# Substitutions in a minibinder against a Prevotella DUF5675 protein

The target is a DUF5675 domain-containing protein from Prevotella.

Target sequence: MVIEIKRYRYSPYGVDGMVIINGRTICASVEHPHNYLPAGCYPVTLSTDKALRRRMPTLPQGATIRAGNGAFTLRYGSIIVGRQHIPGVVIRSGEEFERLFERI

Starting binder sequence: MSRQEVLAKVIELIDQGAPQAAIIKMVKSNEELRRLFLSEPESNLESYSRKAARLRAEGKTDSEDYRHAMSELKYFRAEREGLQ

Predicted starting complex, target first:
């Protein structure tokens, strides 16, 4: 399965994107404005995150695809999923992450 | 501070490894953001409360999914408390 993160807006507040599976946009994403992974193809593994106590979709260098509360959870390389609200902020992140995770 | 200024400062705090409480304090300097981010813990609390209740009804309280839901509930409750 391929999860596409299509970035469309780079701002000081974050990198806004769309999460696409099988040609359909399923939710929005936001990444750190400066510390996001370079464009490319990366393996996604399910690795245990000690803080979340769960196997999480993990990218190289420990970045994860995860839920978050807007800016509070923008961490190095991680991709926060949700519904687009304003530049650098997604909402309803828990709902959208769990829906995405069920497809993985 | 404006919404944009607060968001930029939050990014700086994240880069510095600031604790959740410091980030919450910065968000509270803009009432629009405080209200926005207060509503987000409630949305996430609703989602994970439903998931935890479903897993309890299914007898799956020893599962990884249940532990995760409970950890997220703890996290978002702390955010809500701090933002109030």
């Amino acid at each position: 399965m391929v999860i596409e993160i299509k970035r469309y807006r780079y701002s000081p507040y974050g990198v806004d994107g769309m999460v696409i599976i099988n040609g359909r946009t399923i939710c929005a994403s936001v990444e750190h404005p400066h510390n996001y992974l370079p464009a490319g193809c990366y393996p996604v593994t399910l690795s245990t995150d000690k803080a979340l106590r769960r196997r999480m979709p993990t990218l190289p260098q420990g970045a994860t695809i995860r839920a978050g509360n807007g800016a509070f959870t923008l961490r190095y390389g991680s991709i926060i999923v949700g519904r687009q609200h304003i530049p650098g902020v997604v909402i309803r992140s828990g709902e959208e992450f769990e829906r995405l995770f069920e497809r993985i | 501070m404006s919404r944009q200024e607060v968001l930029a400062k939050v990014i700086e705090l994240i880069d510095q490894g600031a604790p959740q409480a410091a980030i919450i304090k910065m968000v509270k300097s803009n009432e629009e953001l405080r209200r926005l981010f207060l509503s987000e813990p409630e949305s996430n609390l609703e989602s994970y409360s439903r998931k935890a209740a479903r897993l309890r009804a299914e007898g799956k309280t020893d599962s990884e999914d249940y532990r995760h839901a409970m950890s997220e509930l703890k996290y978002f409750r702390a955010e809500r408390e701090g933002l109030q």

Every structure and binding outcome here is a computed prediction, untested by experiment.

## Helices 1 and 3 against the target's loops and strands

Round 1 makes p.Val6Gln in binder helix 1, and the variant ranks lower than the starting design, which remains the parent. Val6 has no consistent target contact, yet with glutamine the complex cannot be modelled reliably. No lost contact explains this, though a polar residue may disturb the binder's own packing.

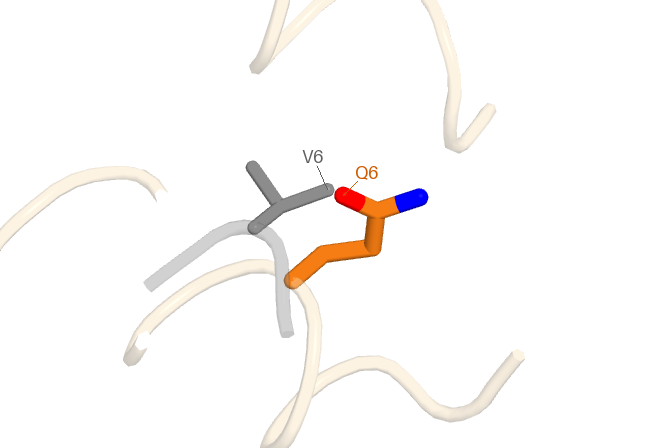
The p.Val6Gln site, with the old side chain gray and the new one orange; target residues, blue in close-ups, are too distant to appear here. The close-ups each come from a single predicted structure, whose polar contacts are dashed; only those that persist from model to model count as bonds in the text.

Round 2 pairs p.Leu36Gly with p.Glu40Phe in helix 3, and predicted binding is weaker. In the parent, Leu36 rests against target His85, while Glu40 lies on target Ile91 and hydrogen-bonds to the backbone of target Arg92. The variant has no dependable placement. Glycine removes a hydrophobic side chain and phenylalanine cannot make that hydrogen bond, so either could be responsible.

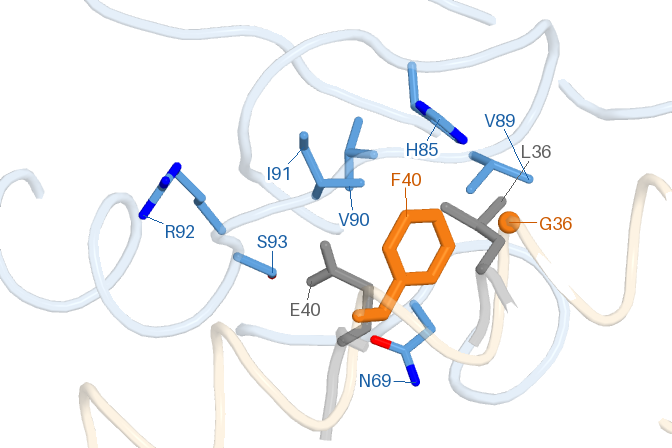
The p.Leu36Gly and p.Glu40Phe sites, with target His85, Ile91 and Arg92.

With p.Ile11Arg in helix 1, round 3 underperforms in silico. Ile11 makes a nonpolar contact with Pro33 in a target loop. A long, charged arginine probably suits that ring poorly, although the new complex is too uncertain to inspect.

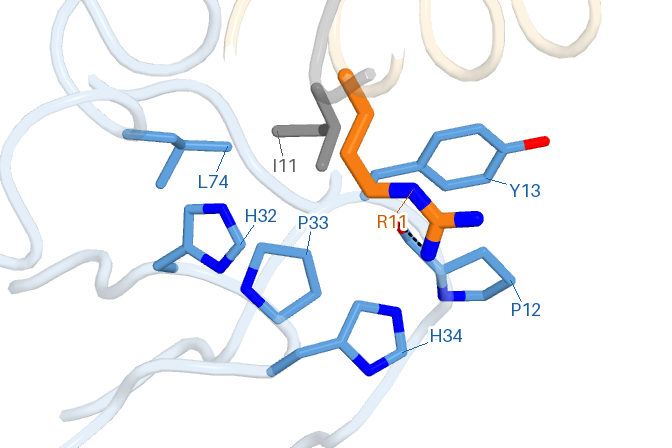
Substitution p.Ile11Arg beside target Tyr13, His32 and Pro33.

Round 4 tries p.Asp15Glu a turn further along, and predicted affinity is lower. Asp15 hydrogen-bonds to target His32, whereas the glutamate variant finds no convincing position on the target. Since the charge is unchanged, side-chain length seems to matter.

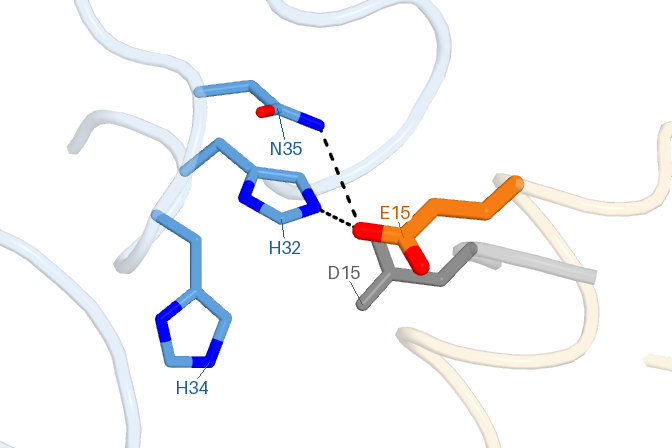
Substitution p.Asp15Glu near target His32, His34 and Asn35.

## Across helices 1, 3 and 4

Round 5 combines p.Leu7Gln in helix 1 with p.Ser71Val in helix 4, and the design is predicted to bind far more tightly. Leu7 touches target Tyr13 and Val89; Gln7 keeps the former and hydrogen-bonds to the backbone of target Pro87. Ser71 only grazes target Ala51 and Leu52, while Val71 settles against target Leu52 and Arg53, plausibly burying more nonpolar surface. Binder Ile14 also gains target Ala71, and binder Leu36 gains target Ile86 and Val89. This round cannot separate the substitutions, and both enter the new parent.

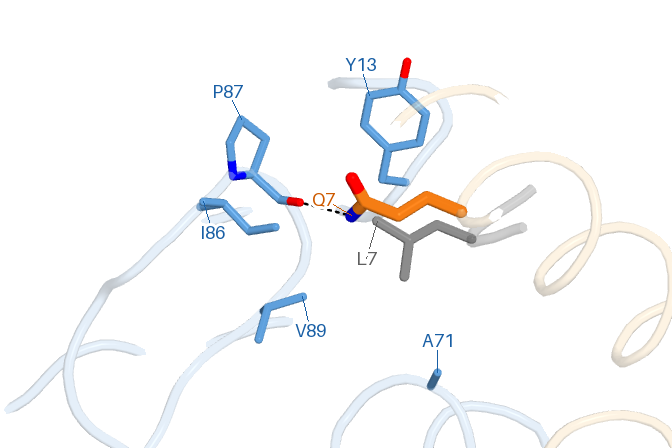
The p.Leu7Gln site, with target Tyr13, Pro87 and Val89.

In round 6, p.Pro41Ala in helix 3 ranks far higher and is carried forward. Pro41 brushes target Asn69 and Ala41 has no lasting contact, so the benefit is probably indirect: alanine restores the backbone NH that a regular helix needs. Binder Arg67 gains a hydrogen bond to the backbone of target Arg53, and binder His68 and Phe76 reach target Phe97 and Asn69, respectively. Meanwhile, binder Val10 and Ile14 leave target Ala71, and binder Ile23 leaves target Phe72.

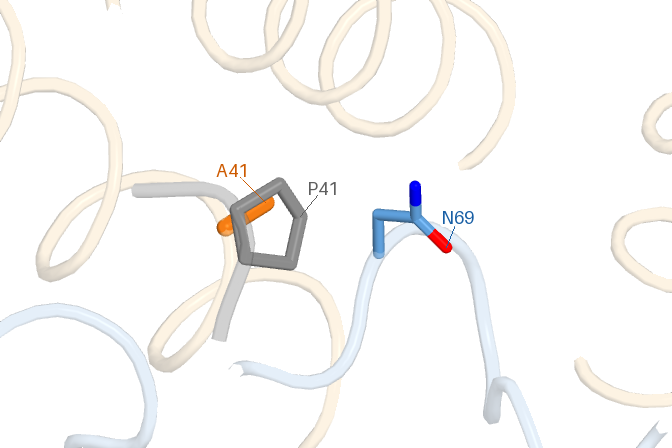
Substitution p.Pro41Ala next to target Asn69.

Round 7 introduces p.Phe37Gln in helix 3, and predicted binding is much weaker, so the parent stands. Phe37 lies against target Phe72 and Val89. Glutamine keeps the first contact and hydrogen-bonds to the backbone of target Asn69, but gives up the valine; binder His68 also loses target Phe97. A hydrogen bond apparently cannot replace an aromatic ring in this hydrophobic patch.

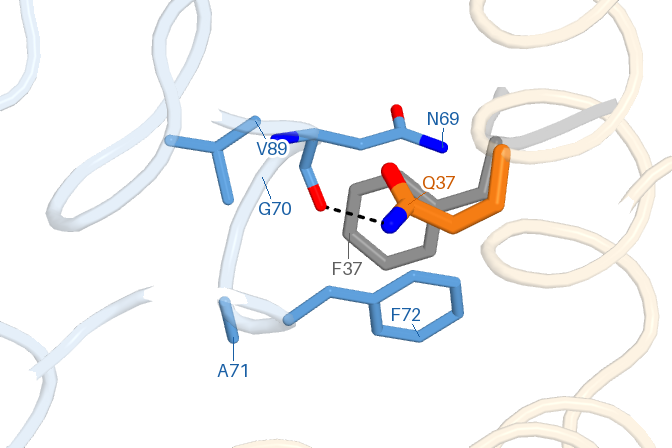
The p.Phe37Gln site, with target Asn69, Phe72 and Val89.

## Helix 4 and the target's arginine-rich strand

Round 8, p.Arg67Gln in helix 4, ranks lower and is dropped. Despite their like charges, binder Arg67 lies along target Arg53 and hydrogen-bonds to its backbone. The shorter glutamine hardly reaches that residue, and binder His68 loses target Phe97. Reach seems to count for more here than relief of repulsion.

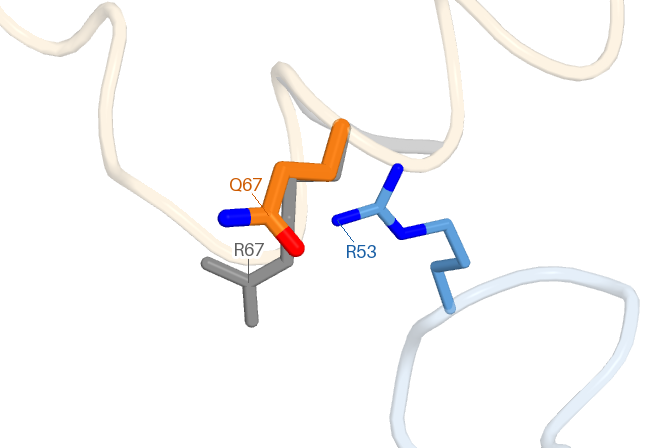
Substitution p.Arg67Gln beside target Arg53.

Next door, p.His68Arg gives much lower predicted affinity in round 9, and histidine stays. His68 fits among target Leu52, Arg54 and Phe97, hydrogen-bonding to the arginine. Arg68 forms a salt bridge with target Glu98, but abandons the hydrophobic partners and puts positive charge against target Arg54. Binder Glu64 also loses its contact with target Arg54 and its bond to the backbone of target Arg55. The site appears to prefer a compact, largely neutral ring.

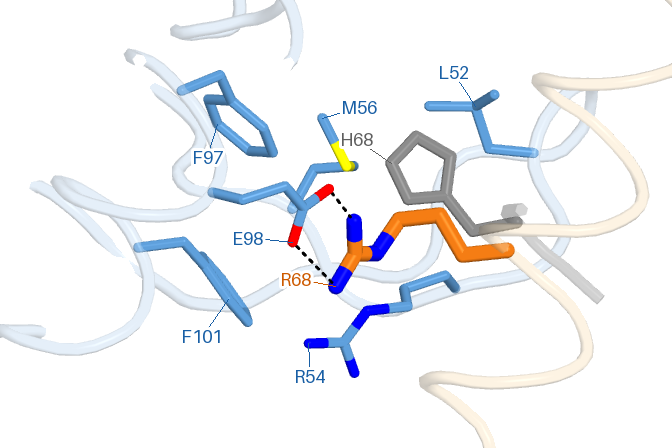
The p.His68Arg site among target Leu52, Arg54, Phe97 and Glu98.

Round 10 makes p.Glu64His, earlier in helix 4, which underperforms in silico and is not kept. Glu64 lies against target Arg54 and Arg55, holding the latter through a salt bridge and a backbone hydrogen bond. Histidine merely skims target Arg53, and binder Arg67 loses its backbone bond there. New contacts from binder Ile23 and Ile24 to target Phe72 apparently cannot offset removing an acid from this basic strand.

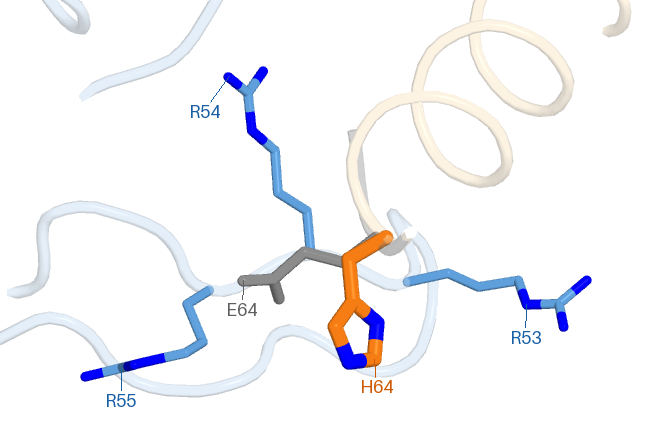
Substitution p.Glu64His with target Arg53, Arg54 and Arg55.

## The target helix and the surrounding loops

In round 11, p.Ser47Thr in helix 3 is predicted to bind more tightly and joins the parent. Ser47 only brushes target Glu95, whereas Thr47 sits against Gly94 in the target helix. Glycine leaves the helix backbone exposed, and the added methyl group plausibly helps cover it. Binder Glu64 also gains a salt bridge with target Arg54.

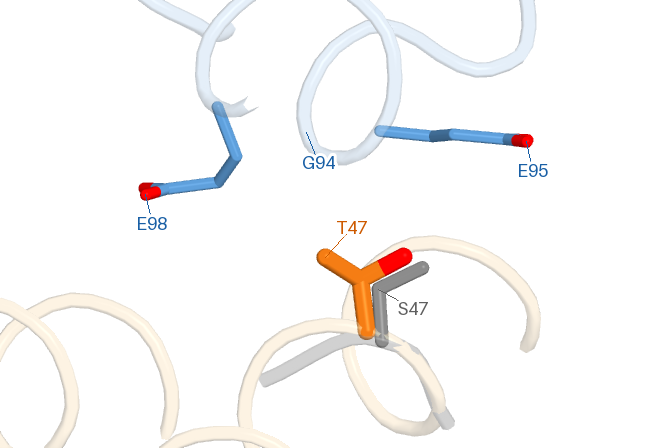
The p.Ser47Thr site, with target Gly94, Glu95 and Glu98.

Round 12 tries p.Tyr75Phe in helix 4, and predicted affinity is essentially unchanged. Tyr75 has no persistent target contact, while phenylalanine touches target Thr73. Neither the hydroxyl nor the new contact seems to matter much, and the parent keeps tyrosine.

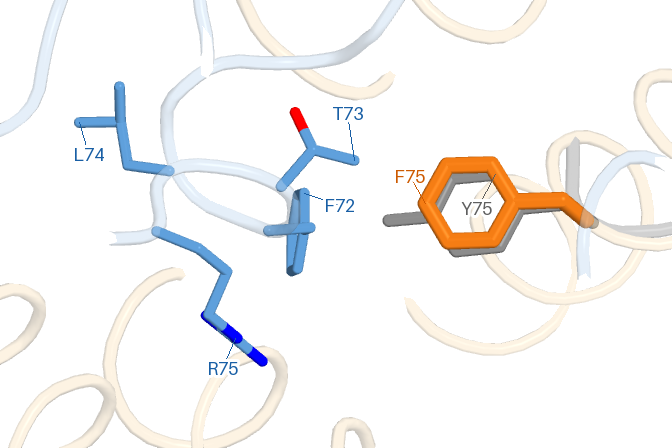
Substitution p.Tyr75Phe near target Phe72, Thr73 and Leu74.

Round 13 applies p.Gln7Leu in helix 1 and ranks about level with the parent, so Gln7 stays. Leucine keeps target Tyr13 and trades the backbone bond at target Pro87 for contact with target Val89. Binder Ala8 and Glu40 pick up contacts too, without evident benefit. This tolerance suggests that p.Ser71Val supplies most of the gain in round 5, although the background now differs.

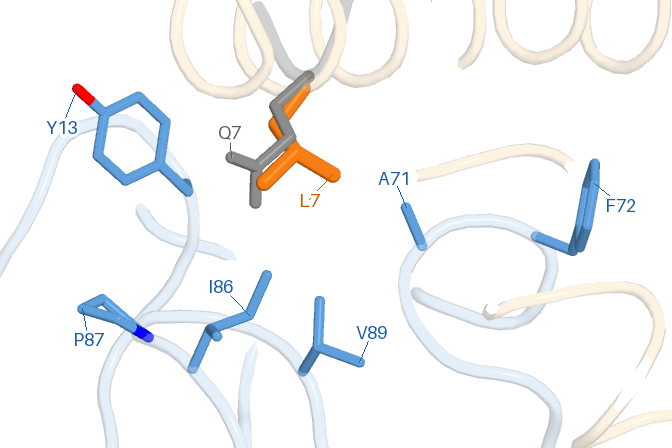
The p.Gln7Leu site, with target Tyr13, Pro87 and Val89.

Round 14 couples p.Asn44Tyr and p.Tyr48Lys in helix 3, and predicted binding is far weaker; neither is kept. Asn44 hydrogen-bonds to the backbone of target Gly94, while Tyr44 simply leans on target Ser93 and Gly94. Tyr48 covers target Gly94 and Glu98 and hydrogen-bonds to the latter, whereas Lys48 offers only a salt bridge to that glutamate. Binder Thr47 and Lys51 also lose their packing against this helix. The fit seems to loosen, but either substitution could be the cause.

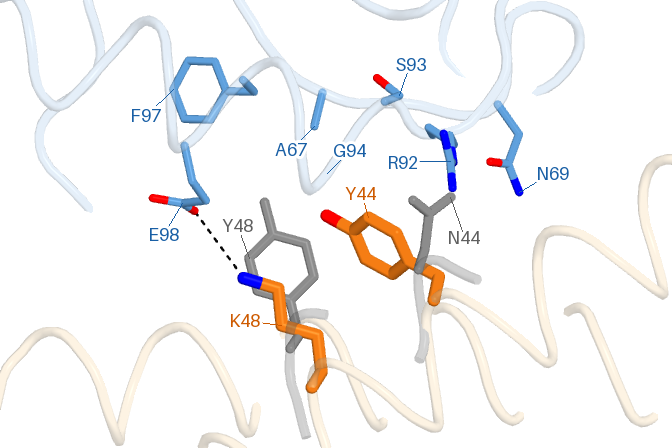
The p.Asn44Tyr and p.Tyr48Lys sites, with target Ser93, Gly94 and Glu98.

On its own, p.Tyr48Ile ranks far lower in round 15 and is discarded. Isoleucine loses target Gly94 and scarcely reaches target Glu98, with no hydroxyl to bond to it. Binder Thr47 again leaves target Gly94, and binder Glu64 and Arg67 lose polar links to the arginine-rich strand. Both replacements at position 48 fit the idea that tyrosine's ring and hydroxyl help seat the binder on the target helix.

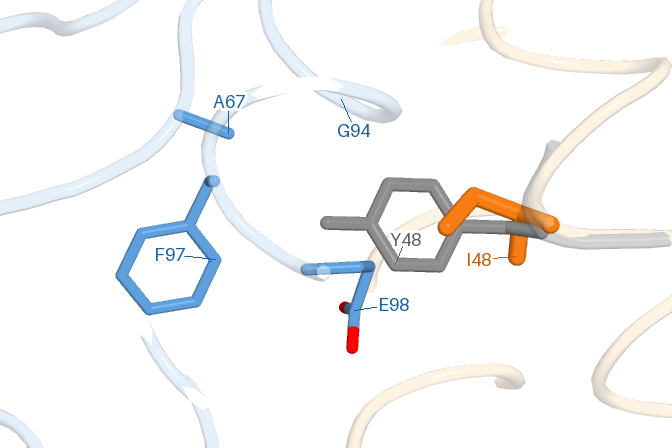
Substitution p.Tyr48Ile beside target Gly94, Phe97 and Glu98.

## The rim of the interface

Round 16 brings together p.Leu13Phe in helix 1 and p.Leu33Gly in helix 3, and the variant is predicted to bind more weakly, leaving the parent in place. Position 13 has no stable target contact either way, and glycine removes a glancing one with target Ile86. Nearby, binder Arg3 loses target Ile86, binder Leu36 loses target His85, and binder Gln7 shifts its backbone bond from target Pro87 to Tyr13. Altered internal packing or a more flexible helix could explain this, but the effects cannot be separated.

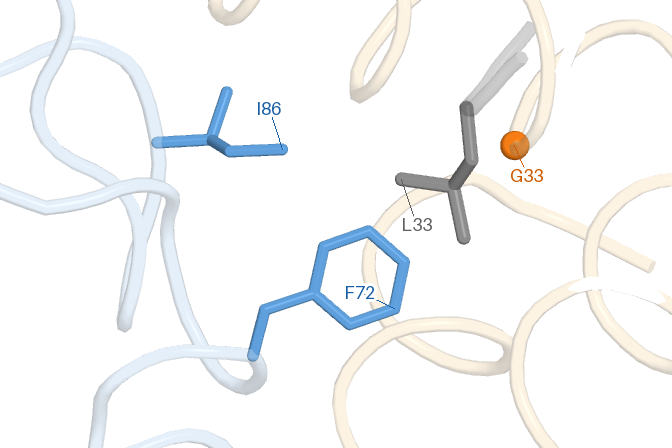
The p.Leu33Gly site, with target Phe72 and Ile86.

With p.Ile14Leu in helix 1, round 17 performs much like the parent in silico, and Ile14 is retained. The contact moves from target Ala71 to target Leu74, so one modest hydrophobic interaction probably replaces another.

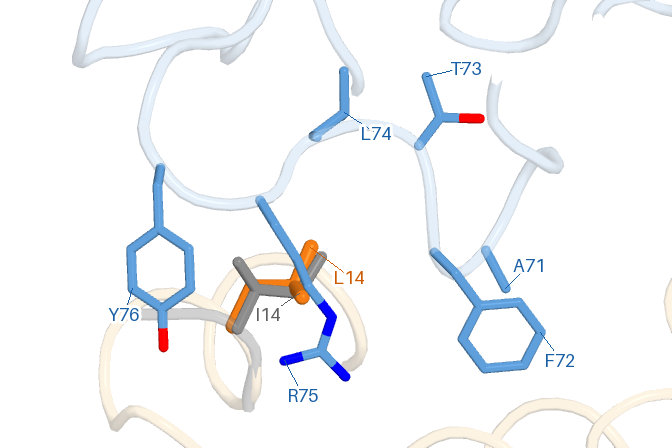
Substitution p.Ile14Leu near target Ala71 and Leu74.

Round 18 makes p.Glu72Arg in helix 4, and predicted binding is about the same, so glutamate stays. Glu72 grazes target Leu52 and Ala67; arginine rests on the former and hydrogen-bonds to the backbone of the latter. However, it also approaches the positive charge of target Arg66, and binder Arg67 loses its bond to target Arg53. The gains and costs may cancel.

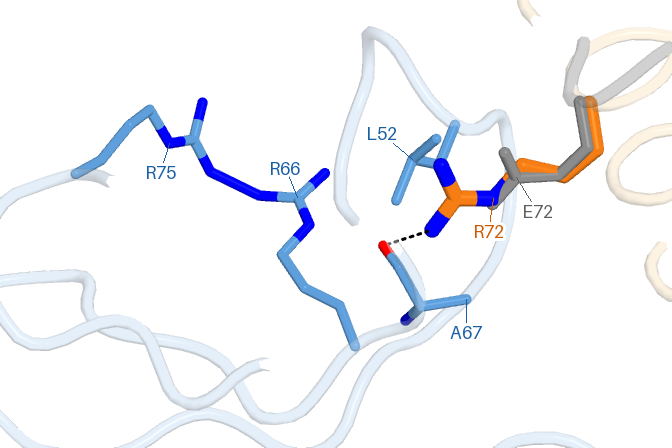
The p.Glu72Arg site, with target Leu52, Arg66 and Ala67.

## The whole interface

The best design is the parent from round 11, carrying p.Leu7Gln, p.Pro41Ala, p.Ser47Thr and p.Ser71Val. It ranks far higher than the start, and its interface is predicted with confidence.

Final binder sequence: MSRQEVQAKVIELIDQGAPQAAIIKMVKSNEELRRLFLSEAESNLETYSRKAARLRAEGKTDSEDYRHAMVELKYFRAEREGLQ

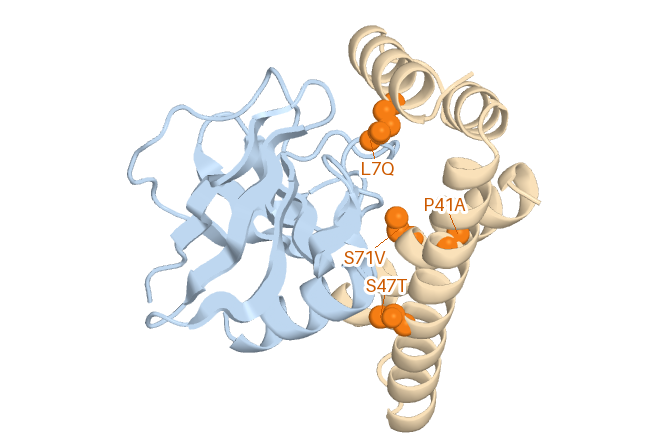
The final complex, with the target pale blue, the binder pale orange and side chains that differ from the start as orange spheres.

Along binder helix 3, the predictions favor an aromatic Phe37 against target Phe72 and Val89, alanine over proline at 41, and Thr47 and Tyr48 against the target helix around Gly94 and Glu98. Facing the target stretch from Leu52 to Arg55, they favor an acid at binder position 64, an arginine long enough to reach the backbone at 67, a compact histidine at 68 and, by inference, a small hydrophobic residue at 71. In helix 1, they prefer nonpolar Ile11 by target Pro33 and the short Asp15 by target His32.

Binder positions 7, 14, 72 and 75 tolerate the alternatives tried. Leu36, Glu40 and Asn44 look worth keeping, though each is changed only as part of a pair. The predictions argue against glutamine at 6 or 37, arginine at 11 or 68, loss of the ring at 48 and, more tentatively, glycine in helix 3. They also disfavor giving up a well-fitted ring for a new hydrogen bond or salt bridge.